# A Minibinder Against a Bacterial DUF3990 Domain-Containing Protein

A phenylalanine flanked by a threonine and a cysteine marks a largely helical site on this bacterial DUF3990 domain-containing protein. A 63-residue minibinder was modelled against that site.

Target sequence: MTGSYKLSPLIGFHGCERDVAERVFAGETHLNSSENDYDWLGSGIYFWVDSYERAIDWARSSKKIKDPYVVGAFIDPGYCLNLTDFGVNDELKRAFSLLKSTFDCAGESLPKNSTSHHNTLMVRRLDCAVINYLHQLRDEQDLSAFNTVYGVFEEGDSLFEGSALKERTHVQIAVRTPASILGYFRPQQLSNY

Starting binder sequence: MSDDRDRWFKRIKYDPEDNKIRIEFEYEDDDGDPRIETVTQEVDPEDELEQEVLEEFREIFED

A model of the two together, with the target as the first chain:
Amino acid sequence: MTGSYKLSPLIGFHGCERDVAERVFAGETHLNSSENDYDWLGSGIYFWVDSYERAIDWARSSKKIKDPYVVGAFIDPGYCLNLTDFGVNDELKRAFSLLKSTFDCAGESLPKNSTSHHNTLMVRRLDCAVINYLHQLRDEQDLSAFNTVYGVFEEGDSLFEGSALKERTHVQIAVRTPASILGYFRPQQLSNY
Amino acid sequence: MSDDRDRWFKRIKYDPEDNKIRIEFEYEDDDGDPRIETVTQEVDPEDELEQEVLEEFREIFED
């Protein structure tokens, strides 16, 4: 079976507009899926795993958000494409190979990953394309669909001189099956203790 | 088509009836509305590389 599993629920945080968060807490709406070409884990509802601070920092830095807020979620990963498990690498490589061959045949250039500075996520258009194509290939072959995609991403300079730790390492999960979100909650934050 | 507009890959389609490979891209027009641009490639029966791609598509899409 391609992909590793996460049997335990995990906690994720989603930065957004306060009005959106309040409607979610009231049960009036669900969080929306992201389908941007820079969503490095592919299409889905994105959460920072375990890090309220990354979610609120992102929301505060977004030019599109006037009143930044964070929605917490309990997430059951289910059948998870876990990018930290090298057992998924062969399927990703095959998806890339076919995508590349197809683009070459049509005279098209593959999307490229690029680095965005500031507090924004790194622009990973190639990774996004490959992951989204992997899902399409599974669907075309009637294989089980992944419920979630989980990844660890190291960004930024060394945290201190000589360190292998990076300044903006983050863990994200993209939820493709909304039922994997077991529930939402309002984070209790700003305690210094 | 290479230009200044950002476009992003959405999907690849293959139709065995017309034997064409279609790569669909999405972009935002000047009004901010999503649009689809399709690059269509006819498979050349004489080109070995295009035939290899076709064989993979038949293994994947028609099975």
């Amino acid at each position: 079976m391609t992909g590793s599993y996460k049997l335990s629920p995990l906690i994720g945080f989603h930065g957004c507009e306060r009005d959106v968060a309040e409607r979610v807490f009231a049960g009036e709406t669900h969080l929306n899926s992201s389908e941007n070409d820079y969503d490095w884990l592919g299409s889905g509802i994105y959460f920072w795993v375990d890090s309220y601070e990354r979610a609120i920092d992102w929301a505060r830095s977004s030019k599109k958000i006037k009143d930044p807020y964070v929605v917490g979620a309990f997430i059951d990963p289910g059948y998870c494409l876990n990018l930290t498990d090298f057992g998924v690498n062969d399927e990703l490589k095959r998806a890339f190979s076919l995508l590349k061959s197809t683009f070459d045949c049509a005279g098209e250039s593959l999307p490229k990953n690029s680095t965005s500075h500031h507090n924004t996520l790194m622009v990973r258009r190639l990774d996004c394309a490959v992951i989204n194509y992997l899902h399409q290939l599974r669907d075309e072959q009637d294989l089980s669909a992944f419920n979630t995609v989980y990844g660890v991403f190291e960004e930024g300079d060394s945290l201190f001189e000589g360190s292998a730790l990076k300044e903006r390492t983050h863990v994200q999960i993209a939820v493709r099956t909304p039922a994997s979100i077991l529930g939402y909650f309002r984070p209790q934050q700003l305690s210094n203790y | 088509m290479s230009d200044d507009r950002d476009r992003w890959f959405k999907r690849i389609k293959y139709d065995p009836e017309d034997n064409k490979i279609r790569i669909e891209f999405e972009y935002e027009d000047d009004d901010g509305d999503p649009r689809i641009e399709t690059v269509t490639q006819e498979v050349d029966p004489e080109d070995e590389l295009e035939q290899e791609v076709l064989e993979e598509f038949r293994e994947i899409f028609e099975d």

The binder's strand residues F9, I12, I23 and F25 lay against the target's T102 and F103, while its helix ran past the target's L98, S101, C105 and L137. Every structure, and every gain, loss or tie described here, was calculated rather than measured. Each mutant was compared with the parent sequence, meaning the best design up to that point.

## 1. K10V/F25M/E56L

As a result of K10V/F25M/E56L, predicted affinity fell sharply. In the parent, F25 had rested on the target's F103 and E108, E56 had met its L98, and K10 had grazed its E35. The mutant could not be placed reliably, so the loss cannot be traced to any one contact.

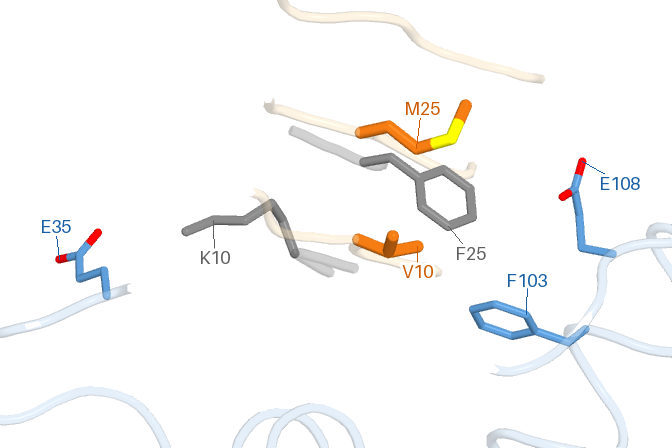
K10V and F25M laid onto the parent's pose near target E35, F103 and E108, with old side chains gray, new ones orange and target residues blue. Throughout, dashed lines are the polar contacts of just the one model drawn; a bond that most other predictions lack is treated as absent in the text.

## 2. M1Q/F57E/F61I

According to the prediction, M1Q/F57E/F61I made the binder worse at holding the target. F57 had leaned on the target's T102. Its replacement hydrogen-bonded to target Y133 but brought a negative charge close to target E140, a likely repulsion. I61 lost the phenylalanine's contact with E140, and the binder shifted. Neither residue at position 1 engaged the target steadily.

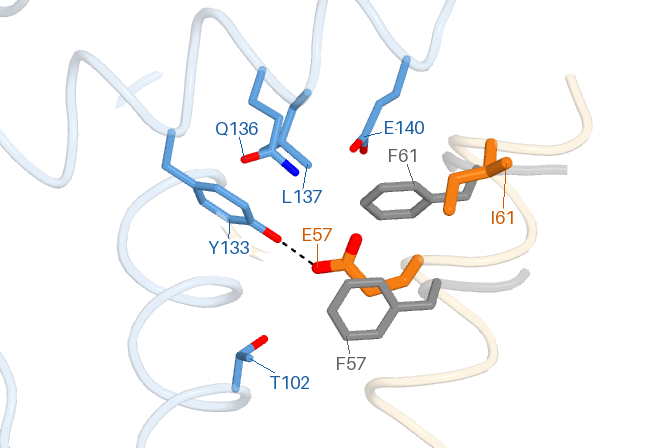
F57E and F61I with target T102, Y133, Q136, L137 and E140.

## 3. D6P/E50L/V53L

With D6P/E50L/V53L installed, the design was expected to be an inferior binder. Uncharged proline gave up D6's salt bridge to target R125. Both new leucines left target C105, L53 moving to the target's L98 and L50 making only glancing contacts. The pose changed, and the added hydrophobicity apparently did not make up for the losses.

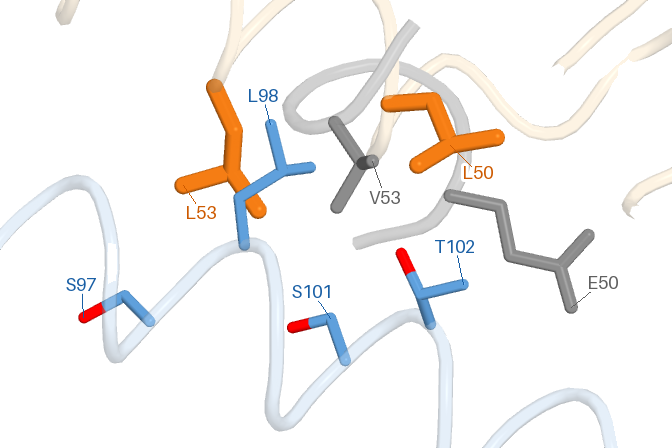
V53L and E50L, with the parent laid onto the new pose, near target S97, L98, S101 and T102.

## 4. K10R/Q41S/F57S

The K10R/Q41S/F57S mutant was predicted to associate about as readily as the parent, which was retained. S41 kept target A106 but lost C105, small S57 no longer lay on target T102, and R10 remained peripheral. In the shifted pose, the binder's I21 reached T102 and its W8 met target Y38 and R125, perhaps in compensation.

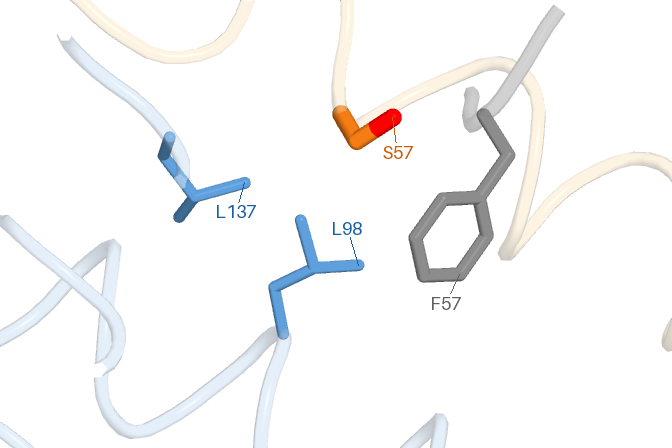
F57S, with the parent laid onto the new pose, near target L98 and L137.

## 5. R11Y/V53T/F57H

Modelling R11Y/V53T/F57H suggested better binding, and this mutant became the parent sequence. Threonine, shaped like valine but bearing a hydroxyl, kept position 53 against target S101 and C105 and added a hydrogen bond to S101. H57 lay on target L98 and hydrogen-bonded to T102. Y11 settled on target Q136, which arginine had only brushed, and bonded to E140.

Pairing polar groups while preserving close packing plausibly suits a helix studded with hydroxyls, although the three contributions could not be separated.

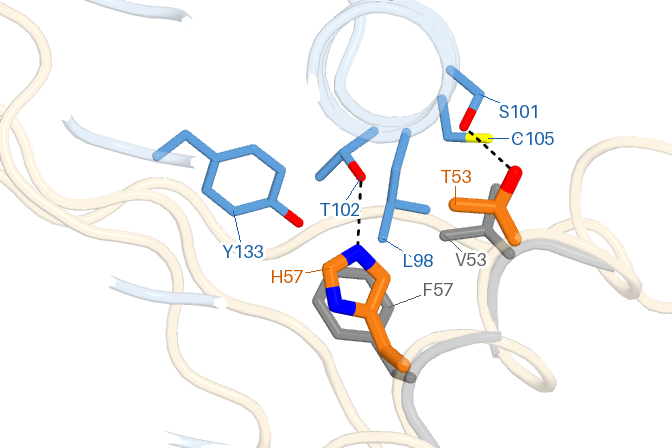
V53T and F57H with target L98, S101, T102, C105 and Y133.

## 6. Q41K

Q41K brought a gain in predicted affinity and was carried forward. On the binder's third strand, glutamine had by now been touching only target C105, whereas lysine covered both C105 and A106. The binder's T53 meanwhile slipped off C105. Lysine's long aliphatic stem may suit these small residues; no salt bridge appeared.

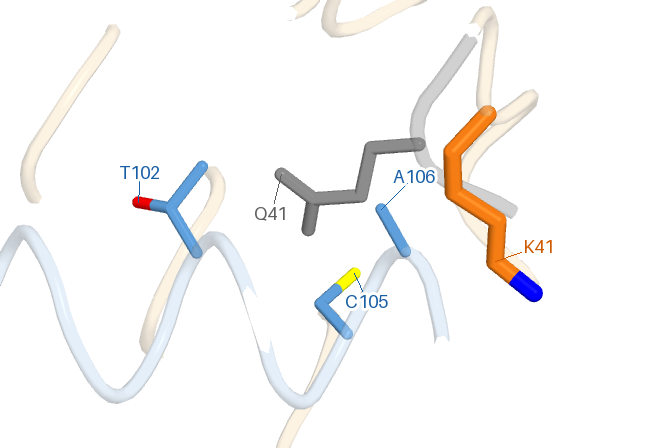
Q41K with target T102, C105 and A106.

## 7. I21V

By the prediction, I21V left the binder no better or worse at holding the target. On the second strand, valine rested against target T102, which isoleucine had scarcely reached. This small adjustment seemingly counted for little, and the parent stayed.

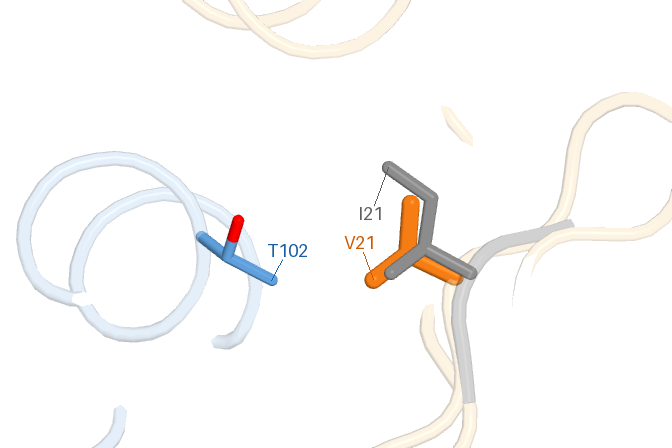
I21V beside target T102.

## 8. R7Q/F25V/I60T

Once R7Q/F25V/I60T was installed, the model indicated an inferior binder. Q7 replaced a salt bridge to target E108 with hydrogen bonds to E108 and the S109 backbone, although the binder's R5 took up the charge pairing. V25 still met target F103, and T60 still met L137 and Q141. Both offer less nonpolar surface, which may have mattered, as may the loss of T53's hydrogen bond to target S101.

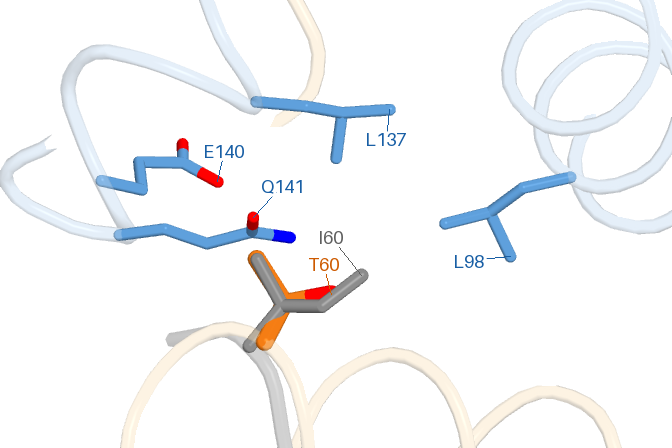
I60T with target L98, L137, E140 and Q141.

## 9. F25Y

The F25Y mutant was computed to associate less readily than the parent. One added hydroxyl gave this second-strand residue a hydrogen bond to target E108, but its ring left target F103. Because the mutation stood alone, it suggests that nonpolar contact with F103 was worth more than a bond to a carboxylate that water can also satisfy.

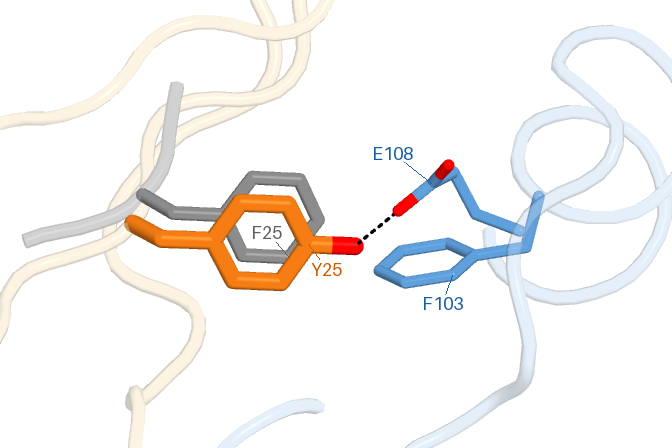
F25Y with target F103 and E108.

## 10. T53N/H57I/F61K

Calculations on T53N/H57I/F61K pointed to much poorer binding. N53 bonded to the backbone of target S101 and lost contact with T102. I57 touched T102 but could not hydrogen-bond to it, and no longer reached target L98. K61, despite its complementary charge, did not keep the ring's contact with target E140. The binder shifted, and its I23 also left T102.

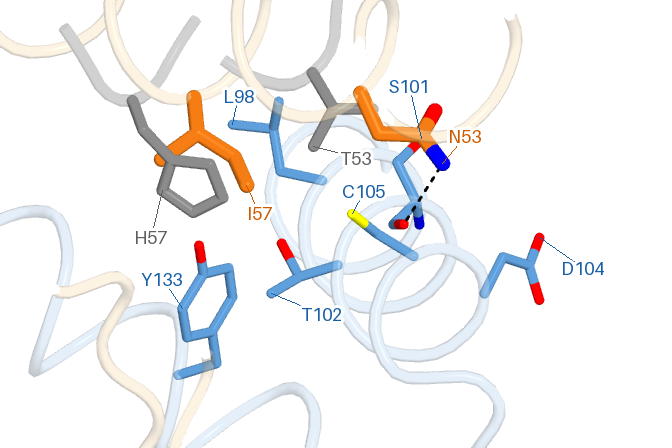
T53N and H57I with target L98, S101, T102, D104, C105 and Y133.

## 11. Y11R/I12L/I21L

As a result of Y11R/I12L/I21L, predicted affinity rose, giving a new parent sequence. L12 kept isoleucine's contacts with target T102 and Y133 and its backbone hydrogen bond to Q136, while also reaching L99. L21 exchanged a faint touch on T102 for contact with target C105. Leucine branches farther from the backbone and may have filled these spaces better. Restoring R11 sacrificed the bond to target E140, so that bond was evidently dispensable.

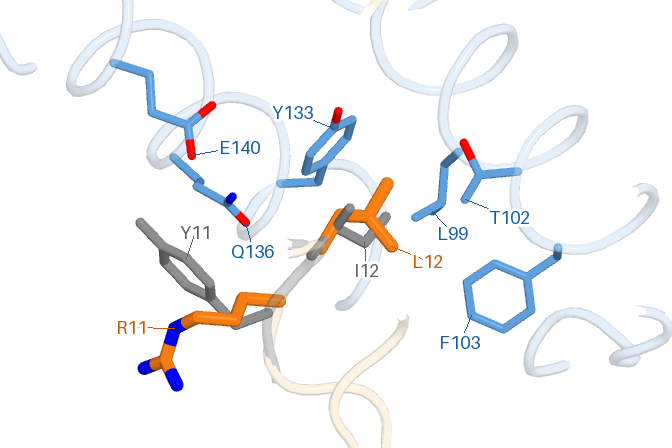
I12L and Y11R with target L99, T102, F103, Y133, Q136 and E140.

## 12. L49E

According to the prediction, L49E made no real difference to the binder's hold, and it was not kept. Leucine on the binder's helix had lain against target C105, which glutamate only skimmed. With other binder residues also surrounding the cysteine, this contact may have been redundant.

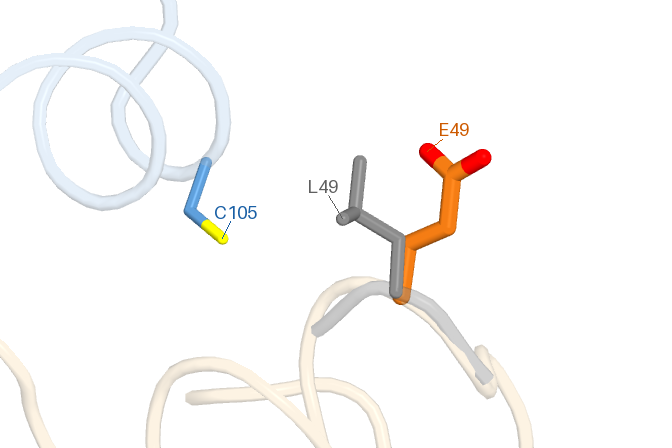
L49E beside target C105.

## 13. R11Y/F25Y/V39N

With R11Y/F25Y/V39N in place, the design was expected to be a far inferior binder. Y25 again abandoned target F103 to bond with E108, and N39 added another hydrogen bond to that glutamate, where valine had simply rested. Y11 returned to target Q136 without bonding to E140. The pose moved, undoing the contacts of L12 with target L99 and L21 with target C105. Extra hydrogen bonds again seemed a poor exchange for nonpolar contact.

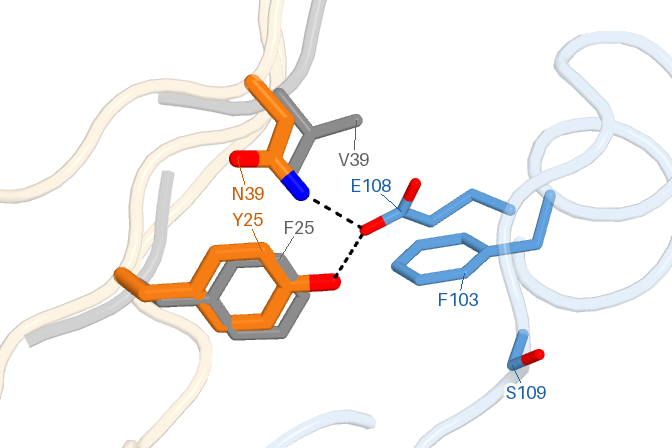
F25Y and V39N, with the parent laid onto the new pose, near target F103, E108 and S109.

## 14. L12Q/F25M/I60L

The L12Q/F25M/I60L mutant was predicted to associate far less readily than the parent. Q12 hydrogen-bonded to target T102 and Y133 but lost L99, placing an amide in largely nonpolar surroundings, where shedding water is probably costly. M25 retained target F103 but not E108, and L60 moved from target L137 and Q141 to R94 and L98. The binder shifted, and T53's bond to target S101 broke.

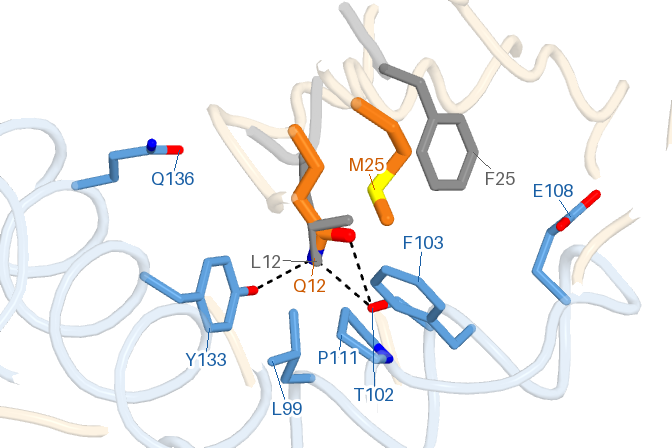
L12Q and F25M with target L99, T102, F103, E108, P111, Y133 and Q136.

## 15. F9Y/I23Y/E50I

Modelling F9Y/I23Y/E50I suggested much poorer binding. F9 had nestled among target L99, F103, A129 and Y133, I23 had met T102, F103 and E108, and E50 had touched C105. No trustworthy pose emerged for the mutant. Two tyrosines may have been too bulky or polar for this patch, but that remains conjecture.

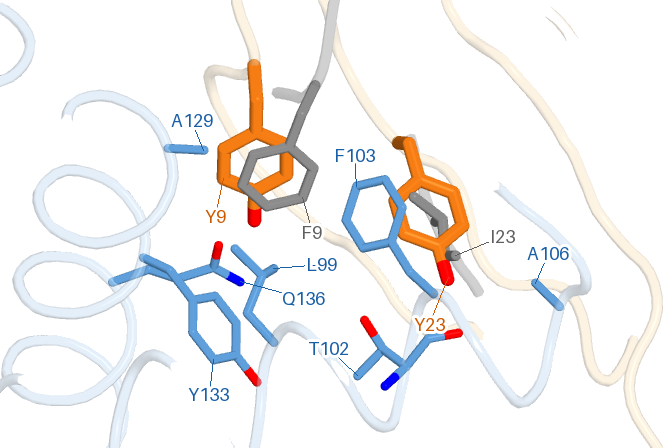
F9Y and I23Y with target L99, T102, F103, A106, A129, Y133 and Q136.

## What the target favors

The best design was mutant 11, which differed from the start by I12L/I21L/Q41K/V53T/F57H. It was predicted to bind far better than the starting sequence, with a confidently modelled interface.

Final binder sequence: MSDDRDRWFKRLKYDPEDNKLRIEFEYEDDDGDPRIETVTKEVDPEDELEQETLEEHREIFED

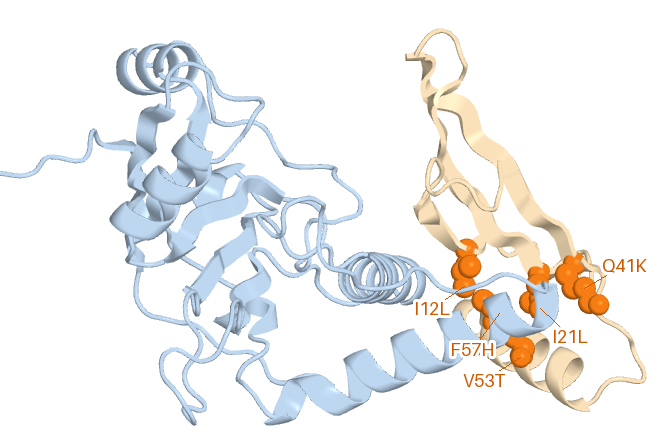
The final complex, with the target pale blue, the binder pale orange and side chains that differ from the start as orange spheres.

The predictions favor a nonpolar strand surface, with binder F9, L12, I23 and F25 covering target L99, T102, F103 and Y133. They favor L21 against target C105 and lysine at position 41 over target A106. On the binder's helix, the preferred design used T53 and H57 to combine close packing with hydrogen bonds to target S101 and T102. At the edges it kept R7 paired with target E108, I60 against L137 and Q141, and F61 against E140. Binder positions 11 and 49 appeared more tolerant.

The clearest thing to avoid is tyrosine at binder position 25. Mutants with several changes also argue, less directly, against polar groups at positions 9, 12 and 23 and an acid at position 57, near target E140. Overall, the predictions favor hydrogen bonds that add to a snug fit over those that replace it.